Residue replacements in a nanobody against a Nocardioides NTF2 family protein

The target is a nuclear transport factor 2 (NTF2) family protein from Nocardioides, or possibly one domain of it. Its site spans helices, strands and loops, mixing nonpolar side chains with polar and charged ones.

Target sequence: MSTRSLVERYLDAVNTHDWATLVAVFHPDVTIQHGMTLSTSGRDKAIRLLTAVVAQFAEHEDRPTRFIVEGDSAAVEITFVGTLPDGTEITFPAADVIDTDGERITRVVSWYDTAAVVPQIRKES

Starting nanobody: EVQLVESGGGLVQPGGSLRLSCAASGFTINTNYGIGWVRRAPGKGEELVAYIFPFADITWYADSVKGRFTISADISKNTAYLQMNSLRVEDTAVYYCARIRILFIFDLRNFYWGQGTLVTVSS

Here is the predicted structure of the unmutated complex.
């Protein structure tokens, strides 16, 4: 499976809550990093992290807008769109850097600008 | 009403240990909410020290405390703990626990904060 196809399968699985497909595409030792401070190691923890992230939204979608592929690695520009349970709509750009071993994803790093996100969220009193 | 109550602060000599507790009410530690510890030293801003999301089995530590501090949680008591070992003078601060969300854990403006507990490390 090509690097691009593997990455597209990963994104589609997250967008559709297809956790079984994530088990298939993730290496057992996969690492996930979101920004500077949120990271996990291991496939089970990676799926727990992604589940926790998407559970915050009533609706969500990572929309890939540009792929740069080199060998077994990809950089993907993404527009995230989502709706919080209270109806608040959130959108922001992100970039994923994804490494594979030719069969499975071994590393996902997601960068996004919190300065674009925080003003869209109502503060809890 | 969201409330977080810290306890366990005090005076300790360098090299000593303290265990802080954070009892949470008004929300449940779950897939969306974890507990973070933030400290404010005299004349300095806030520093995120550690956090835990027990459901996702995620913990994190600032470089300044790695290997010395351990965060844990007892979900049945809705309580988090910070075990602080090998304390140094520079660990002197008011320690606040906070309710945090997994996507926005580095943005302190989304935290609910407790009252704080003072930790003083001195000879």

Numbering runs sequentially along each chain. Every complex here is a model, and every binding outcome is computed rather than measured. Replacements are always in the binder, and each mutant is built from and compared with the reference, the best design so far.

In the starting binder, Y51 in CDR2 lies against target T37 and L38 and hydrogen-bonds to their backbone, while F104 in CDR3 meets target V117 and I121. Would Y51L+F104L make it bind any differently?

Result: Yes, more weakly in the prediction, with no reliable pose. Leucine cannot make tyrosine's side-chain hydrogen bonds, a plausible cost, though either replacement could be responsible.

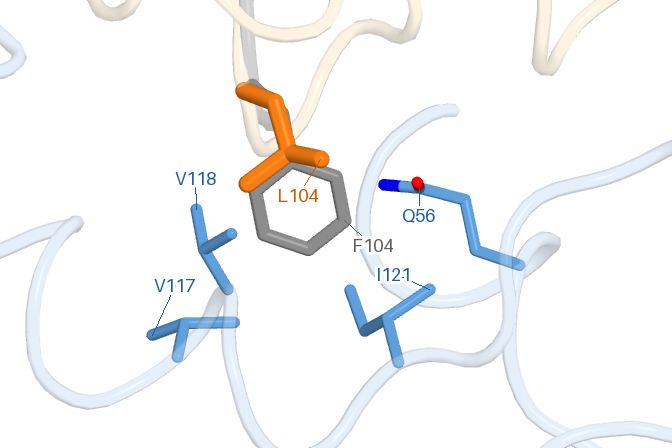
F104L is shown near target Q56, V117, V118 and I121, with the old side chain gray, the new one orange and target residues blue. Throughout, dashed lines are the polar contacts of just the one model drawn; the text goes by what most predictions agree on, which may be fewer bonds.

Binder R109 has no stable contact, and N110 only grazes target V118 and I121. Which way does binding move with R109V+N110D?

Result: Downward, as computed. The binder's placement is uncertain, so contacts cannot explain why.

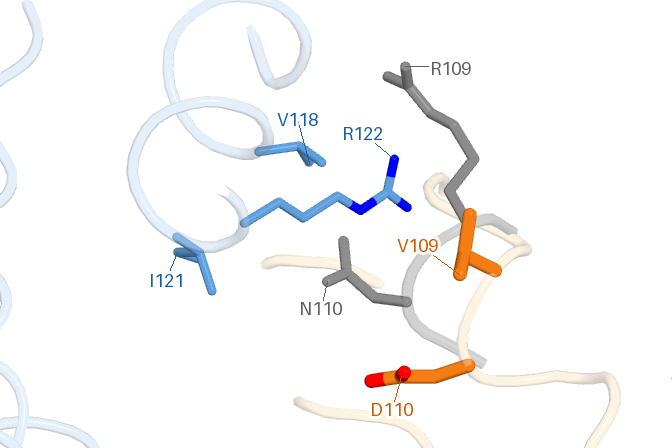
R109V and N110D are shown with target V118, I121 and R122.

Binder I102 in CDR3 nestles among target L38, L49, A52, V53 and Q56, whereas binder T28 and R109 lack lasting partners. Could T28P+I102F+R109G boost binding?

Result: No, predicted binding falls, and no dependable pose emerges. Phenylalanine may be too bulky for isoleucine's place, but it is not tested alone.

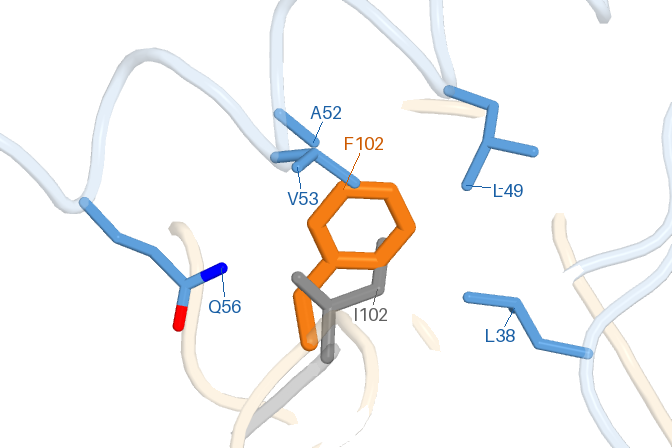
I102F is laid onto the earlier design's pose, among target L38, L49, A52, V53 and Q56.

Binder L103 contacts target V53, Q56 and F57, and its backbone hydrogen-bonds to target Y112. Binder T31 skims target A52 and A55, and binder D107 meets target V118. What does T31Y+L103Y+D107M do to affinity?

Result: It reduces predicted affinity and leaves the pose unresolved. Crowding by tyrosine at 103 is one possible cause.

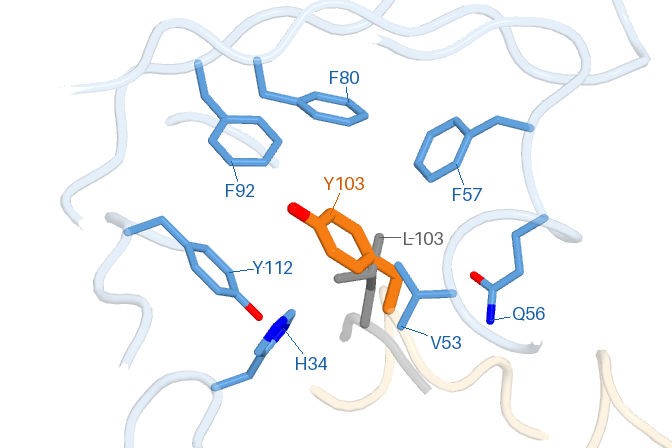
L103Y is shown among target residues including V53, Q56, F57, F92 and Y112.

Binder R109, in CDR3, holds nothing on the target consistently. Would R109G alone be worth keeping?

Result: Not especially; modelled binding barely changes, and the reference stands. Glycine finds no partner either, which suggests that the earlier T28P+I102F+R109G loss comes from T28P, I102F or both.

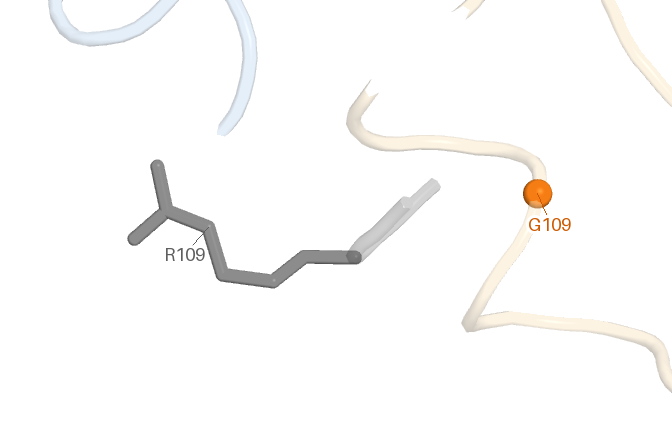
R109G is shown with the old binder laid onto the new pose and no target residue near enough to draw.

The binder's own Y112 rests on target E124 and hydrogen-bonds to the backbone of target E124 and S125. With binder L103 still against target V53, Q56 and F57, and binder R109 free, would L103S+R109W+Y112K bind any differently?

Result: Yes, it is expected to bind more weakly, and has no trustworthy pose. Losing leucine's nonpolar surface may matter, as may losing the tyrosine.

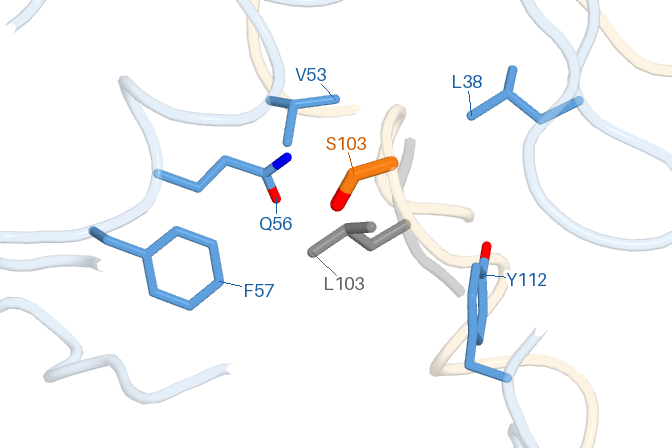
L103S is shown with target L38, V53, Q56, F57 and Y112.

Binder N110 in CDR3 just reaches target V118 and I121. Which direction does binding take with N110S?

Result: Upward in the prediction, and this mutant becomes the reference. Serine settles against target I121, perhaps because its smaller size allows a closer approach. The gain comes even though target E124 loses its salt bridge to binder R99 and its packing with binder Y112.

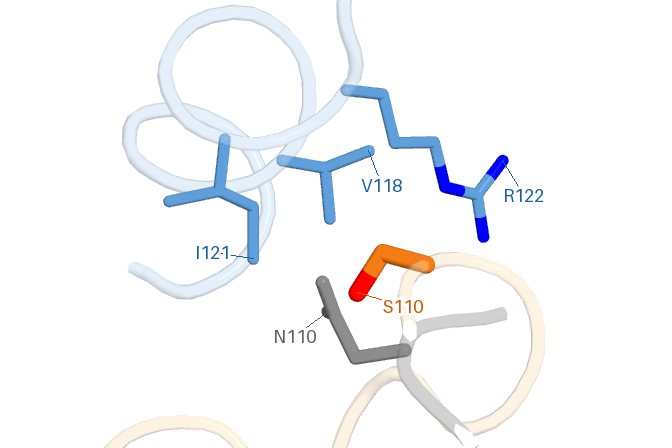
N110S is shown with target V118, I121 and R122.

In CDR2, F53 has no regular partner and F55 brushes target R48. Could F53L+F55Y strengthen binding?

Result: No, computed binding stays level, and the pair is set aside. Y55 lies against target T51 and A52, and L53 grazes target L38. Binder I102 loses target L38 and L49, however, so gains and losses may cancel.

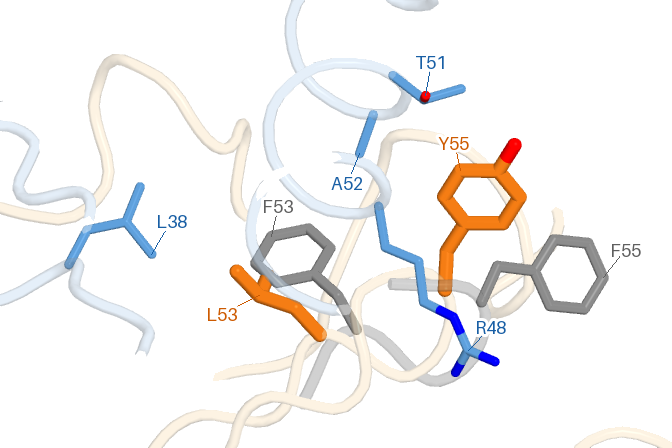
F53L and F55Y are shown with target L38, R48, T51 and A52.

Binder N32 in CDR1 lightly touches target A55 and Q56, binder F55 brushes target R48, and binder R109 now sits against the similarly charged target R122. What does N32D+F55Y+R109P do to affinity?

Result: It lowers predicted affinity. D32 meets target A55, the Y55 backbone hydrogen-bonds to target R48, and P109 has no stable contact. Binder F106 trades target Y112 and T114 for T37, a shift that may outweigh any relief from charge repulsion.

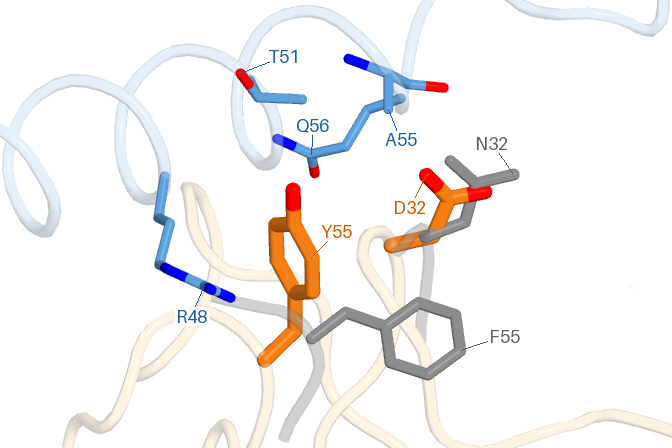
N32D and F55Y are shown with target R48, T51, A55 and Q56.

Binder F106 in CDR3 covers target Y112, T114, V117 and V118, while binder N32 skims target A55 and Q56. Would N32L+F106H be worth adopting?

Result: Not especially; predicted binding is about the same, so the reference stays. L32 contacts target A55 and Q56 more fully, while H106 retains only target Y112. One change may offset the other.

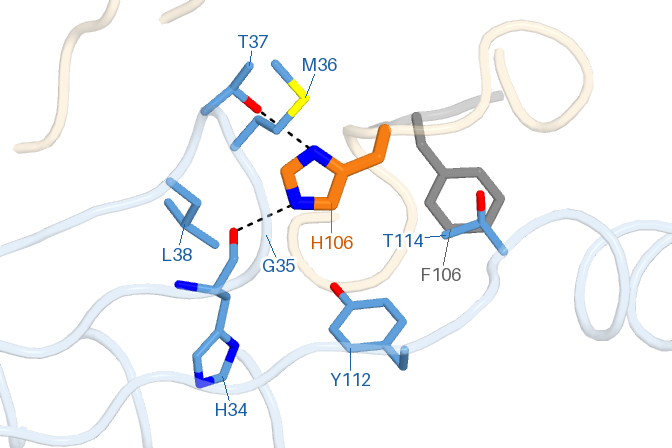
F106H is shown with target H34 through L38, Y112 and T114.

Binder I102 contacts target L38, L49, A52 and V53. Binder D107 touches target V118 and forms a salt bridge with target R122, and binder N32 still skims target A55 and Q56. Would N32D+I102P+D107V change how the binder holds the target?

Result: Yes, it is predicted to bind far more strongly and becomes the reference. The D32 backbone hydrogen-bonds to target Q56, which P102 also touches, and V107 meets target T114 and V118. New hydrogen bonds join binder R101 to target Q56 and the binder's A56 backbone to target T40. Proline may stiffen CDR3 in a useful shape, and valine may suit the nonpolar helix surface better than aspartate, but the three contributions cannot be separated.

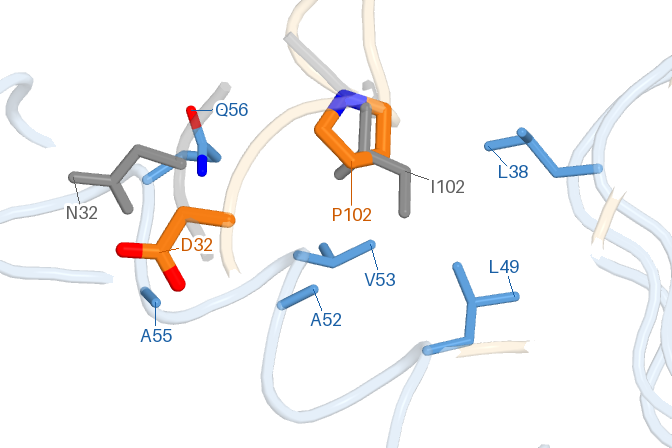
I102P and N32D are shown with target L38, L49, A52, V53, A55 and Q56.

Binder F55 now leans on target R48 and hydrogen-bonds to it through its own backbone; binder T28 remains free. Which way does T28S+F55Y move binding?

Result: Upward, as modelled, and both replacements carry forward. Y55 keeps the same contacts and S28 makes no stable ones, so the cause is unclear. Small adjustments elsewhere may help, as binder D32 reaches target A52 and binder V107 reaches target I121.

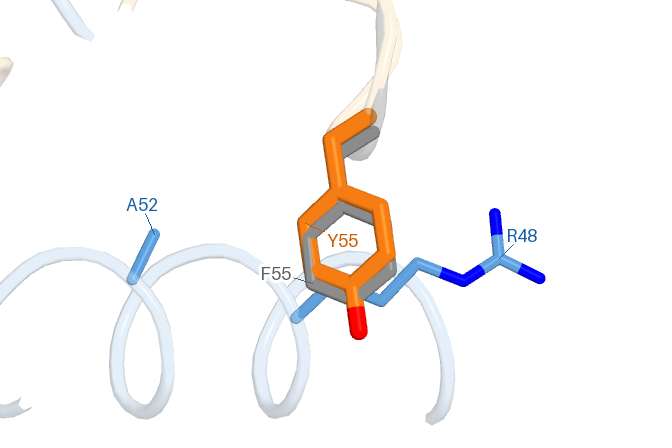
F55Y is shown with target R48 and A52.

Binder D32 touches target A52 and A55, with a backbone hydrogen bond to target Q56. Binder P102 also meets Q56, and binder Y51 rests on target L38. Could D32P+Y51L+P102V boost binding?

Result: No, it is expected to reduce binding. P32 and L51 preserve their predecessors' contacts, while V102 moves to target L49 and V53. Binder R101 loses its hydrogen bond to target Q56, and binder F53 shifts from target L49 and A52 to L38, suggesting a less favorable arrangement of the loops.

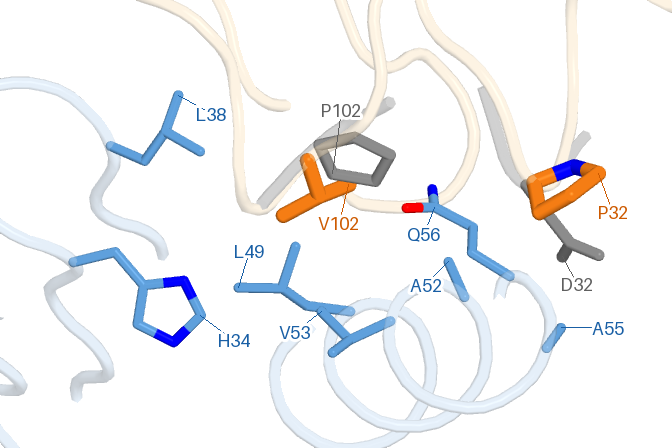
P102V and D32P are shown with target residues including L49, A52, V53, A55 and Q56.

Binder R101 hydrogen-bonds to target Q56, and binder L103 sits among target V53, F57, F92 and Y112. Binder R109 now contacts target V118 and I121, with hydrogen bonds to the target backbone at I121 and E124. What does R101W+L103N+R109I do to affinity?

Result: It sharply reduces predicted affinity, leaving no reliable pose. Polar asparagine probably suits this largely aromatic pocket poorly, though removing either arginine could contribute.

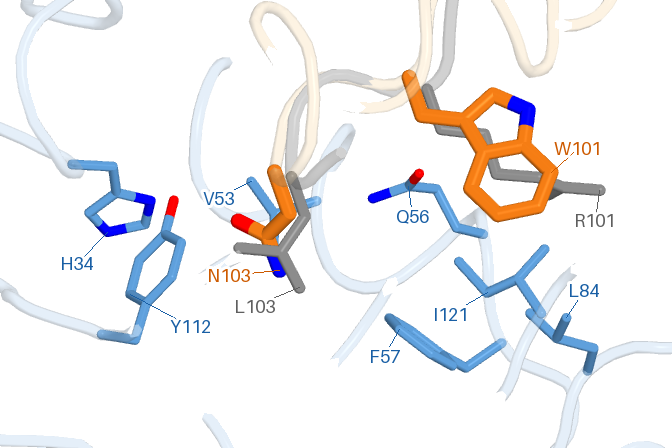
L103N and R101W are shown with target residues including V53, Q56, F57, Y112 and I121.

Binder Y51 lies against L38 on a target strand. Would Y51W be worth keeping?

Result: No, computed binding declines. Tryptophan still meets target L38, so the contacts offer no explanation. Together with the two mutants containing Y51L, this hints that tyrosine's particular shape or hydroxyl matters.

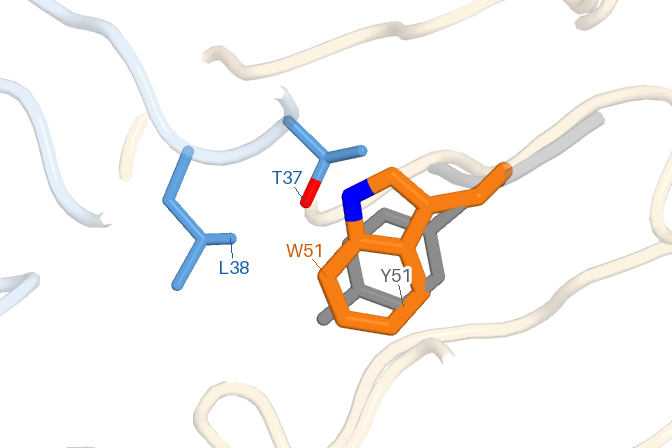
Y51W is shown with target T37 and L38.

Binder N30 has no lasting contact, binder F53 rests on target L49 and A52, and binder R109 engages target V118, I121 and E124. Would N30D+F53L+R109P bind any differently from the reference?

Result: Yes, more strongly by prediction, and it becomes the reference. D30 remains free, L53 only grazes target L49 and A52, and P109 skims target V118, I121 and R122, while binder S110 regains target I121. These mostly lighter contacts do not explain the gain. An effect on loop shape is possible, and context may matter, since F53L and R109P each appear in an earlier mutant that brings no improvement.

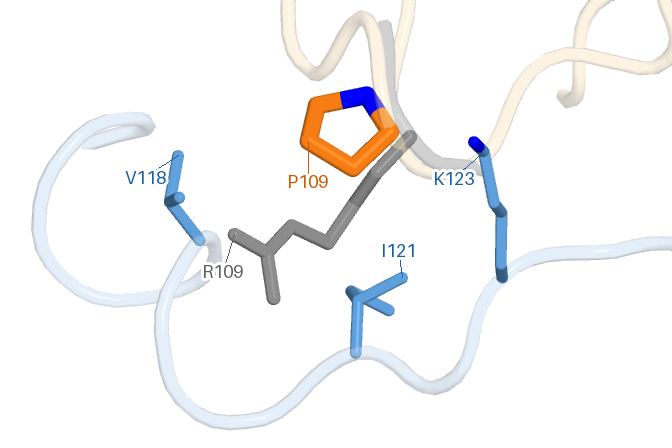
R109P is shown with target V118, I121 and K123.

Binder I58 in CDR2 fits against target strand residues L38, S39 and T40 and helix residue L49. Which direction does binding move with I58L?

Result: Steeply downward in the prediction, so isoleucine stays. Leucine loses target T40, and binder V107 loses target V117. The hydrogen bonds from binder A56 to target T40 and binder R101 to target Q56 also vanish. The two side chains are equal in size, so isoleucine's branch near the backbone probably helps seat the binder.

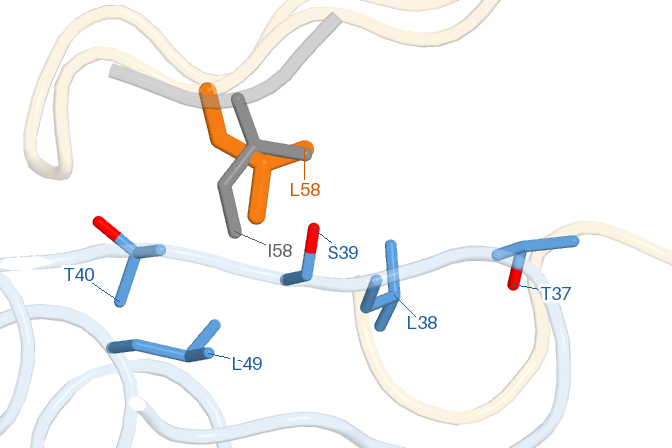
I58L is shown with target T37, L38, S39, T40 and L49.

The best design carries T28S+N30D+N32D+F53L+F55Y+I102P+D107V+R109P+N110S. It has a confidently modelled interface and is predicted to bind far better than the start.

Final sequence: EVQLVESGGGLVQPGGSLRLSCAASGFSIDTDYGIGWVRRAPGKGEELVAYILPYADITWYADSVKGRFTISADISKNTAYLQMNSLRVEDTAVYYCARIRPLFIFVLPSFYWGQGTLVTVSS

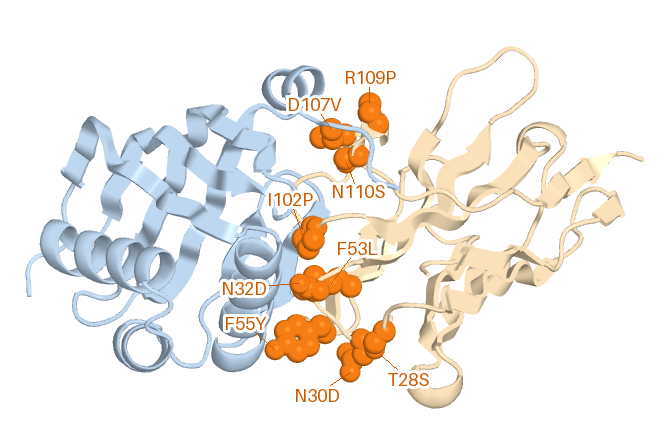
The whole final complex is shown with the target pale blue, the binder pale orange and side chains that differ from the start as orange spheres.

Against this target, the predictions favor a closely fitted CDR2 along target T37 to T40, with binder I58 best supported, alongside Y51 and W60. Backbone hydrogen bonds from binder Y55 and A56 reach target R48 and T40 respectively, and acidic binder D57 pairs with target K45. Around target Q56, they favor binder D32, R101 and P102, although that evidence comes from combined replacements.

In the rest of CDR3, they favor nonpolar side chains from L103 through V107, followed by a small serine at 110 against target I121. Binder L103 meets target V53, F57 and Y112, binder F104 meets target F57, I90 and V117, and binder V107 meets target V117 and V118. The predictions argue against leucine at binder position 58, tryptophan at 51 and, less directly, leucine at 51 or polar or bulkier residues at 103.